# Tuning a minibinder against a bacterial exonuclease

The starting design is a 63-residue minibinder that lays its second and third helices against a bacterial exonuclease.

Target sequence: MEAYLDIETTSLLNCGGIITVIGIYITDGIEEKFIQLIGEEVTGDNLLKALEGVEIIYTYNGSEFDLPFIKEYIGIALADYFKHIDLKHDCWRKNLFGGLKKVEKTLGIERKTKGIDGIKAIELWGRYKNFKDEEALKTLLEYNKEDVMNLKKIKEILCK

Starting design: MLEEFERFVRKLDRAELEDLLEFFYREQKGIFEKLASDEKAWDKAMKLMRDILHIIEEAIEEA

Structure prediction before any mutation:
Amino acid sequence: MEAYLDIETTSLLNCGGIITVIGIYITDGIEEKFIQLIGEEVTGDNLLKALEGVEIIYTYNGSEFDLPFIKEYIGIALADYFKHIDLKHDCWRKNLFGGLKKVEKTLGIERKTKGIDGIKAIELWGRYKNFKDEEALKTLLEYNKEDVMNLKKIKEILCK
Amino acid sequence: MLEEFERFVRKLDRAELEDLLEFFYREQKGIFEKLASDEKAWDKAMKLMRDILHIIEEAIEEA
């Protein structure tokens, strides 16, 4: 089984933030499932339970962001338990540079969550937490899911 | 007002820009917490913070 993983946070690494969402798409090529750990659900036990049976984790820039953030905030070095492939490096080998959204644009991948980026995602979480804005949470979760599913699309394109 | 901020930011080198970016991310946490009792003030402050962070990030990409 392989997994595609992306996190949402309230800050850059080492700026005193938290992980607000972990989105995980898991497949063996036949069956698939999508899991989101949200707020208080973001724990080591829940993360390892969600990844049970996974052999490989795909991320974009996770070597420099997602995995170090998970280690710092949750205390788990995922690369000690799972093979990790950072698709940013695979993109570099094909002269695809920049952030995830730039790579998506270059590859012709359409995005439904328009006008949302990592900075806006912090605001959406804050509206949910401080003002019980359920639509803000829904939007954040849709954005996170699209980031995760676009990792799968990118991996499929790069492996052609 | 942000036009003058943007002109200032574009004169900074990469190390100065990265320090400035970290500073504003740390200040954002304070805004997130201190204004939580005033939704309109919170929204305004977070929008301003978002605009500031975008200006700095664009300058880093161009440096």

Binder helix 2 runs along the target loop spanning Ser11 to Gly16. Helix 3 follows the target's surface from Asp117 to Phe131, with binder Trp42 resting against target Glu123, Gly126, Arg127 and Phe131.

All structures and binding effects here are computed, and however reasonable they look, none has been measured. Each trial mutates the working design, the best binder so far, and is compared with it.

## Trial 1: K29Q

K29Q, in helix 2, is predicted to improve binding. Lysine hydrogen-bonds to the backbone of target Gly16; glutamine instead lies against Thr10 and Ser11, bonding to Thr10's backbone and side chain. An amide that both donates and accepts hydrogen bonds may suit this polar loop. K29Q enters the working design.

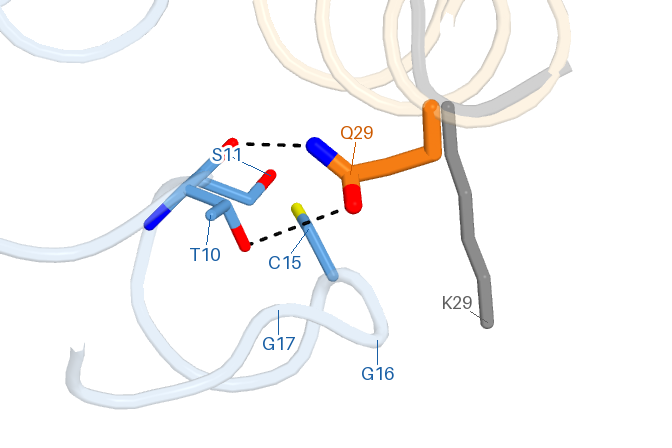
K29Q, with the old side chain gray, the new one orange, and target residues including Thr10, Ser11 and Gly16 blue. The close-ups each come from a single predicted structure, whose polar contacts are dashed; the text counts only contacts that most of the models share.

## Trial 2: Q28M, A36N and R50W

With Q28M, A36N and R50W together, predicted affinity falls sharply. Binder Met28 settles against target Ile122, and loop residue Asn36 keeps alanine's contact with Asn130. In helix 3, Trp50 still meets target Ile119 but forfeits arginine's salt bridge to Glu123. That loss is a plausible cause, although no mutation is isolated.

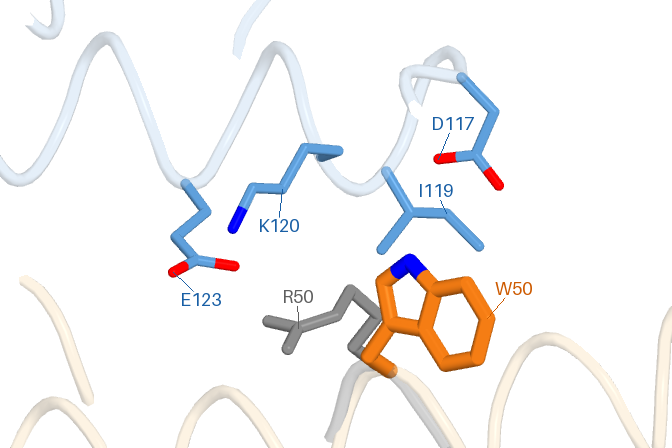
R50W beside target Ile119, Lys120 and Glu123.

## Trial 3: Q28R

Q28R underperforms in silico. The helix 2 glutamine only grazes target Thr10 and Ile122, whereas arginine contacts Ile122 and hydrogen-bonds to the Ile119 backbone. However, binder Arg26 and Gln29 lose their bonds to the target loop's backbone, which may outweigh the gain.

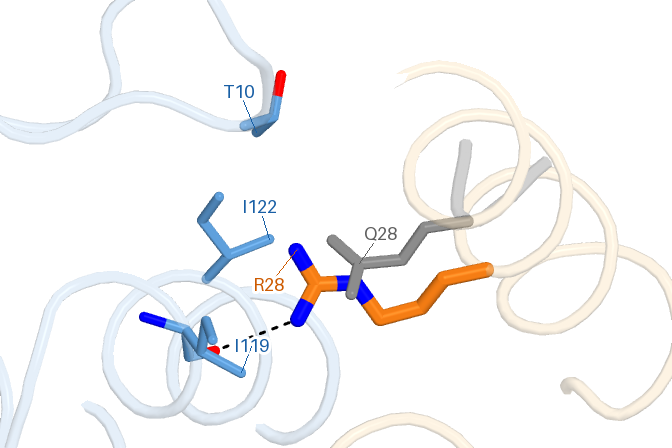
Q28R near target Thr10, Ile119 and Ile122.

## Trial 4: R26H, M46R and H54Y

Combining R26H, M46R and H54Y makes the modelled interface deteriorate badly. Binder His26 loses arginine's hydrogen bond to the target Asn14 backbone and scarcely reaches Cys15. In helix 3, Arg46 still lies against target Glu123, and Tyr54 preserves the contacts with Asp117 and Ile119. This trial cannot apportion the damage.

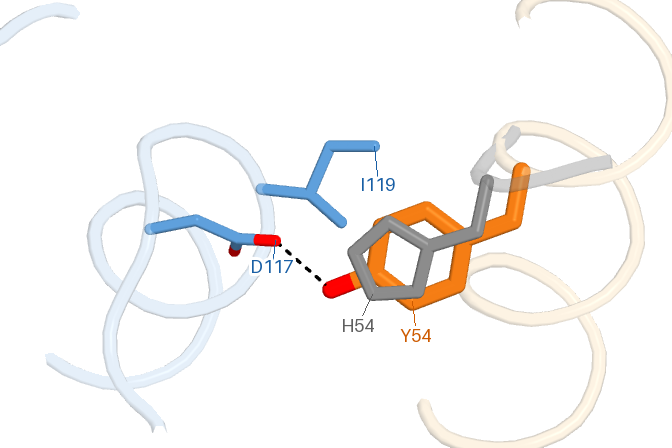
H54Y beside target Asp117 and Ile119.

## Trial 5: M46R

Alone, M46R is predicted to impair binding. Arginine touches target Glu123, as methionine does, but forms no salt bridge. Meanwhile, binder Leu21 and Tyr25 lose target Leu12 and Ile122, respectively, and meet Leu13. An unpaired charge here may unsettle the fit.

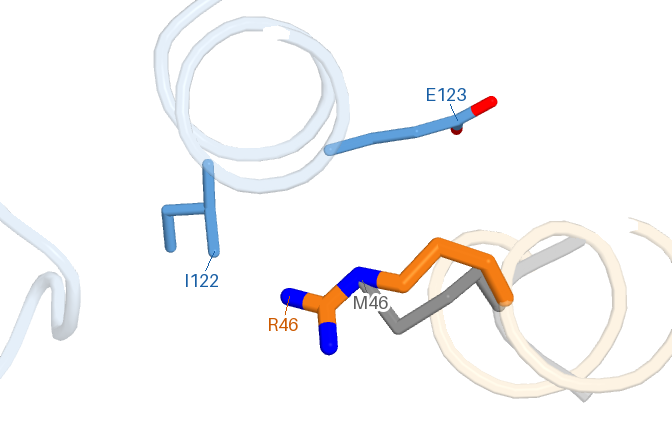
M46R beside target Ile122 and Glu123.

## Trial 6: Q28N

The predicted effect of Q28N is negative. The shorter amide gives up even the glancing contacts with target Thr10 and Ile122, and binder Arg26 loses its bond to Asn14. Both Arg28 and Asn28 disturb that bond, suggesting this position influences how helix 2 sits.

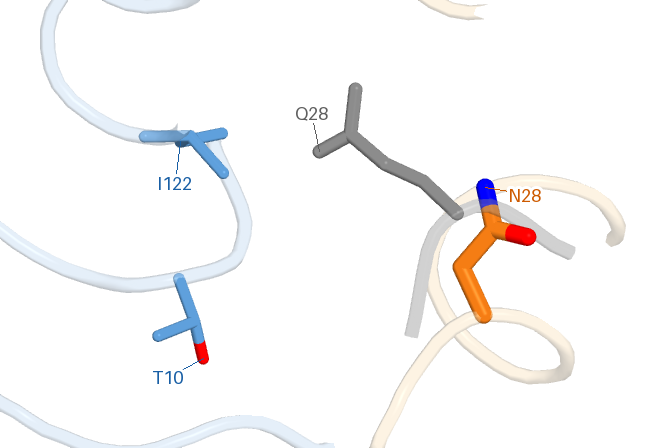
Q28N near target Thr10 and Ile122.

## Trial 7: H54K

Predicted affinity falls with H54K. Lysine turns histidine's hydrogen bond with target Asp117 into a salt bridge but leaves Ile119, and binder Gln29 detaches from Thr10. Charge pairing alone appears insufficient here.

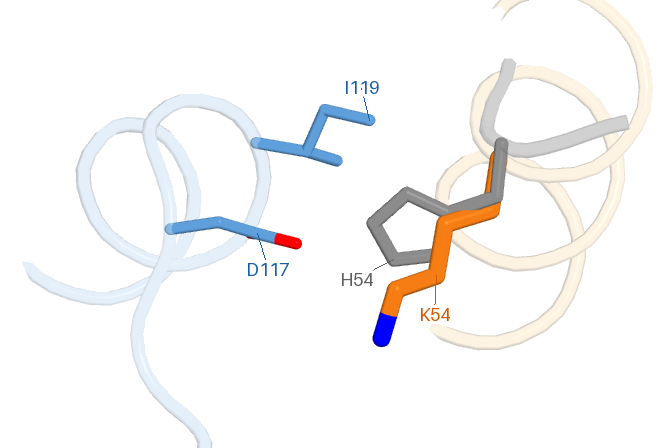
H54K beside target Asp117 and Ile119.

## Trial 8: L53Q

L53Q, in helix 3, underperforms by a wide margin in silico. Glutamine still touches target Ile119, but a polar amide is probably a poor substitute for leucine against that hydrophobic side chain. Binder Leu21, Glu22 and Tyr25 also lose their respective contacts with target Leu12, Cys15 and Ile122.

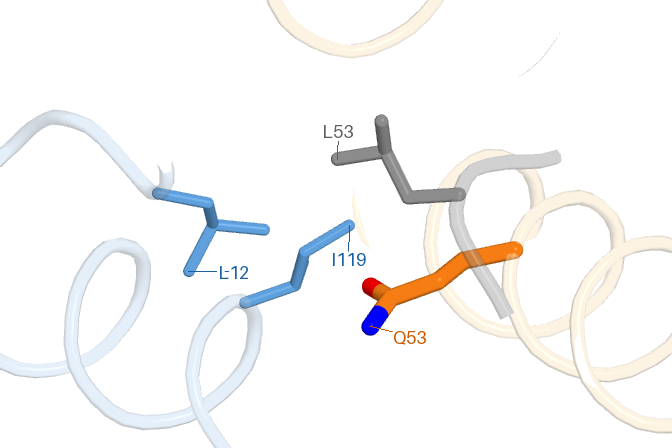
L53Q near target Leu12 and Ile119.

## Trial 9: Y25E

The modelled interface deteriorates with Y25E. In helix 2, tyrosine spans target Ser11, Leu12 and Ile122. Glutamate adds hydrogen bonds to Ser11 and the Leu12 backbone but abandons Ile122, while binder Arg26 lets go of the loop. The ring's nonpolar reach seems worth more than the new bonds.

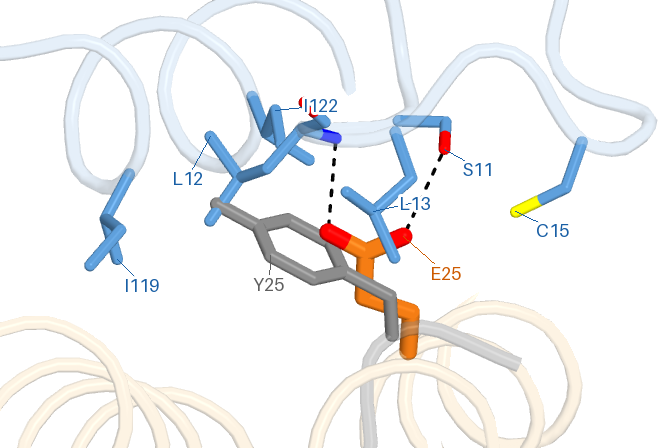
Y25E among target Ser11, Leu12 and Ile122.

## Trial 10: E57F

E57F leaves predicted affinity essentially unchanged. Late in helix 3, phenylalanine rests against target Ile119, which glutamate only brushes. Contacts lost by binder Leu21 and Gln29 may offset this gain, and Glu57 stays.

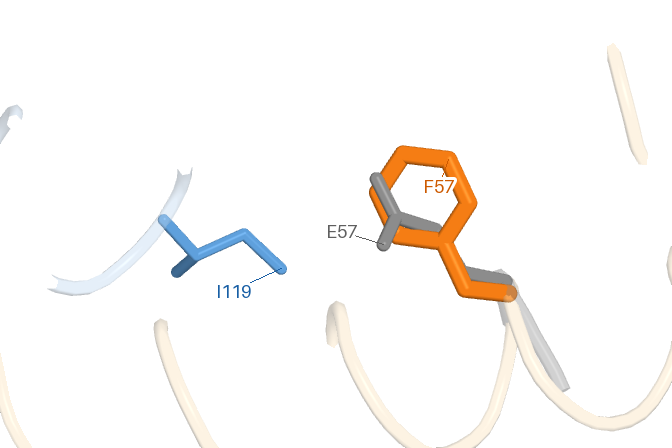
E57F beside target Ile119.

## Trial 11: R26G

R26G is predicted to weaken binding. Removing the side chain eliminates the hydrogen bond to the target Asn14 backbone and most contact with Cys15. Binder Glu22 picks up a bond to Asn14, apparently without compensating. Glycine may also destabilize helix 2.

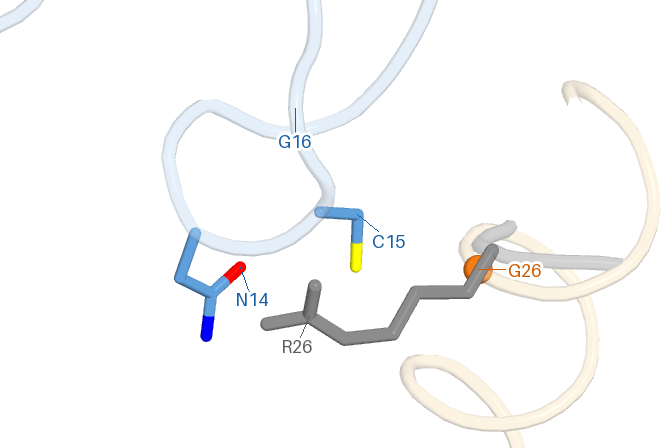
R26G near target Asn14, Cys15 and Gly16.

## Trial 12: F32M

F32M, in helix 2, outperforms the working design in silico. Methionine retains the contact with target Ile122 and the backbone hydrogen bond to Asn130, while shedding phenylalanine's contacts with Thr10 and Gly126. Binder Gln29 also loosens from Thr10. The contacts do not explain the gain, though a less bulky side chain may fit more easily. F32M is carried forward.

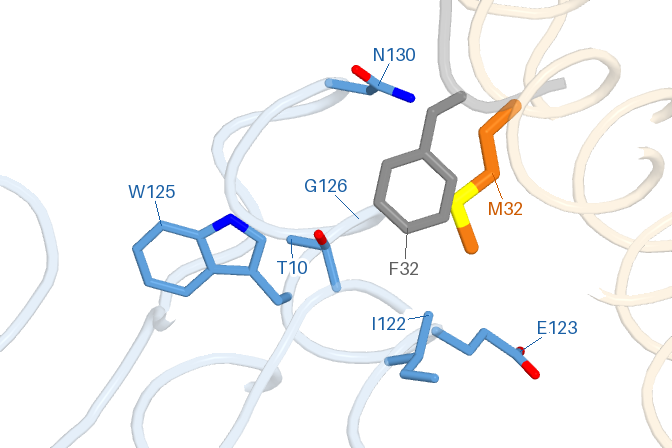
F32M among target Thr10, Ile122, Gly126 and Asn130.

## Trial 13: E57L

The predicted effect of E57L is neutral. Binder Glu57 now rests against target Ile119, and leucine does the same. As with phenylalanine, extra hydrophobicity brings no clear benefit, so glutamate remains.

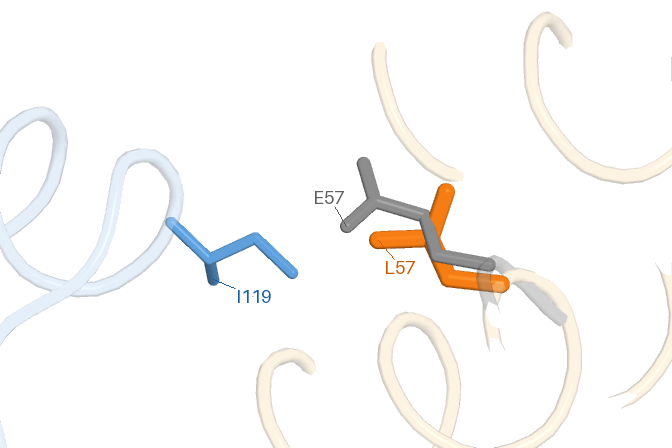
E57L beside target Ile119.

## Trial 14: E58D

Predicted affinity holds steady with E58D. Neither acidic side chain at this helix 3 position makes lasting contact with the target, which probably explains the indifference. The mutation is dropped.

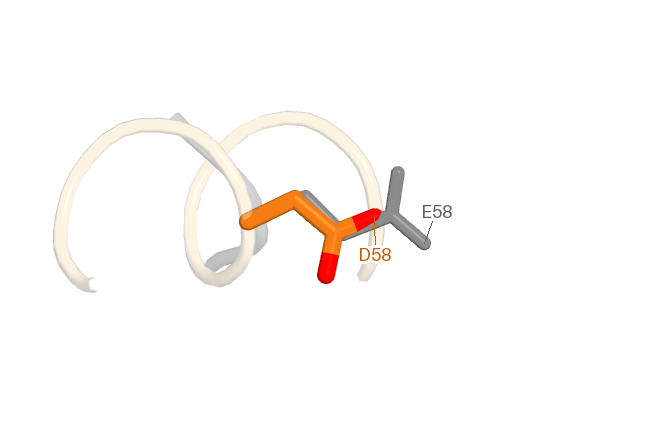
E58D, with no target residue close enough to draw.

## Trial 15: H54R

H54R performs about as well as the working design in silico. Arginine forms a salt bridge with target Asp117 and, unlike lysine, stays against Ile119. Keeping both partners may be why it matches histidine. It is not adopted here.

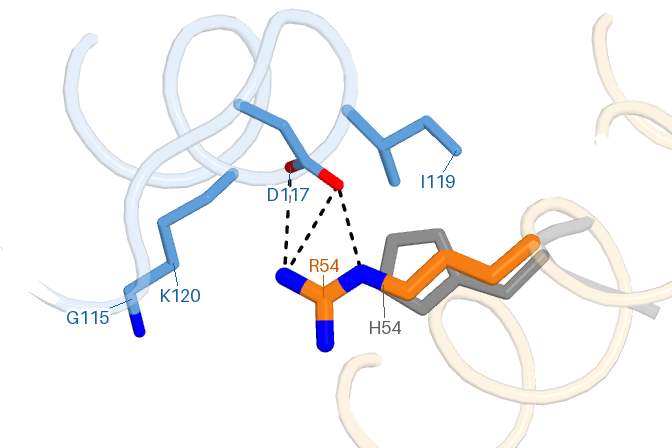
H54R beside target Asp117 and Ile119.

## Trial 16: M1G, M32N and H54R

The modelled interface improves with M1G, M32N and H54R together. Binder position 1 stays clear of the target. Asn32 gives up target Ile122 but adds a hydrogen bond to Asn130 alongside the backbone one. Arg54 pairs with target Asp117, touches Ile119 and now bonds to the Gly115 backbone, while binder Gln29 bonds to the backbone of Cys15.

Since H54R alone is neutral, M32N or the combination may be responsible, but this remains an inference. All three mutations join the working design.

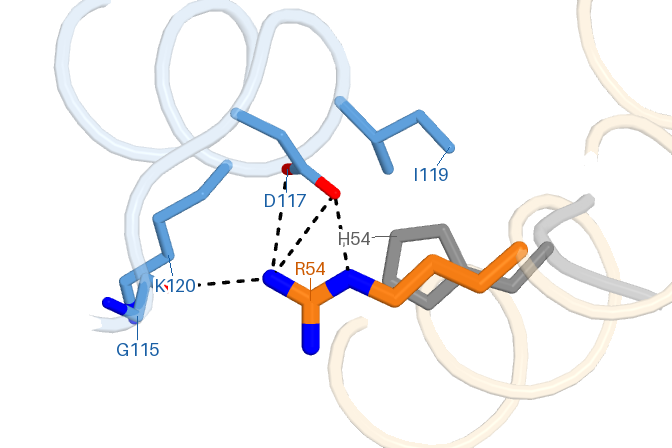
H54R near target Gly115, Asp117 and Ile119.

## Trial 17: A63L

A63L makes no appreciable difference to predicted binding. Neither alanine nor leucine at the binder's C-terminus engages the target consistently, and alanine is retained.

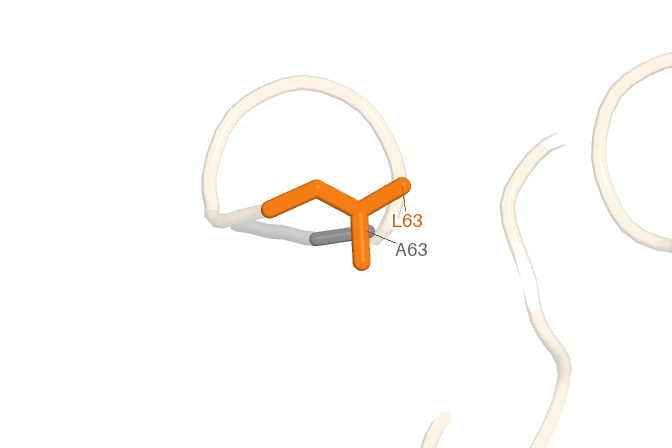
A63L, with no target residue within drawing range.

## The final design and what the target wants

The best design comes from trial 16 and carries M1G, K29Q, F32N and H54R relative to the start. It far outperforms the starting design in silico, and its interface is predicted with confidence.

Final design: GLEEFERFVRKLDRAELEDLLEFFYREQQGINEKLASDEKAWDKAMKLMRDILRIIEEAIEEA

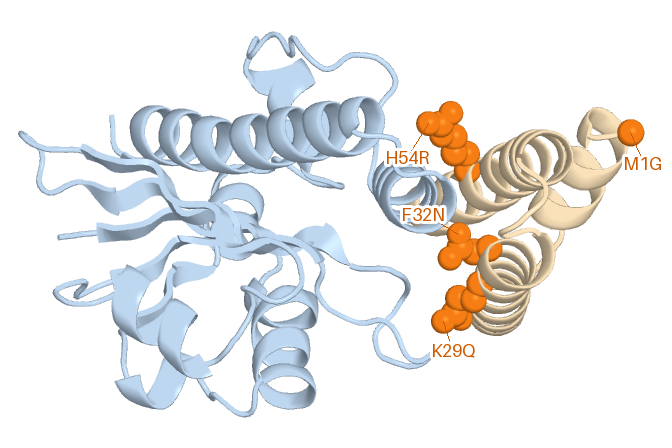
The final complex, with the target pale blue, the binder pale orange and side chains that differ from the start as orange spheres.

Along binder helix 2, the predictions favor an aromatic Tyr25 spanning target Leu12 and Ile122, a long Arg26 reaching the Asn14 backbone, and a neutral, polar Gln29 against the same loop. Gln28 fares better than arginine or asparagine. Position 32 needs no ring: methionine is favored over phenylalanine, and the best combination has asparagine bonding to target Asn130.

Along helix 3, the predictions favor uncharged Met46 beside target Glu123 and hydrophobic Leu53 against Ile119. Position 54 suits histidine or arginine, which engage both Asp117 and Ile119. Binder Arg50 pairs with target Glu123 and seems worth keeping, though it is only replaced in combination. Binder Trp42 and the salt bridges from Glu39 and Asp43 to target Arg127 persist in the final model but are untested.

The predictions argue against making position 53 polar, charging position 25 or 46, removing the Arg26 side chain, or gaining one bond at the expense of neighboring contacts. The changes tried at positions 57, 58 and 63 offer no clear predicted benefit.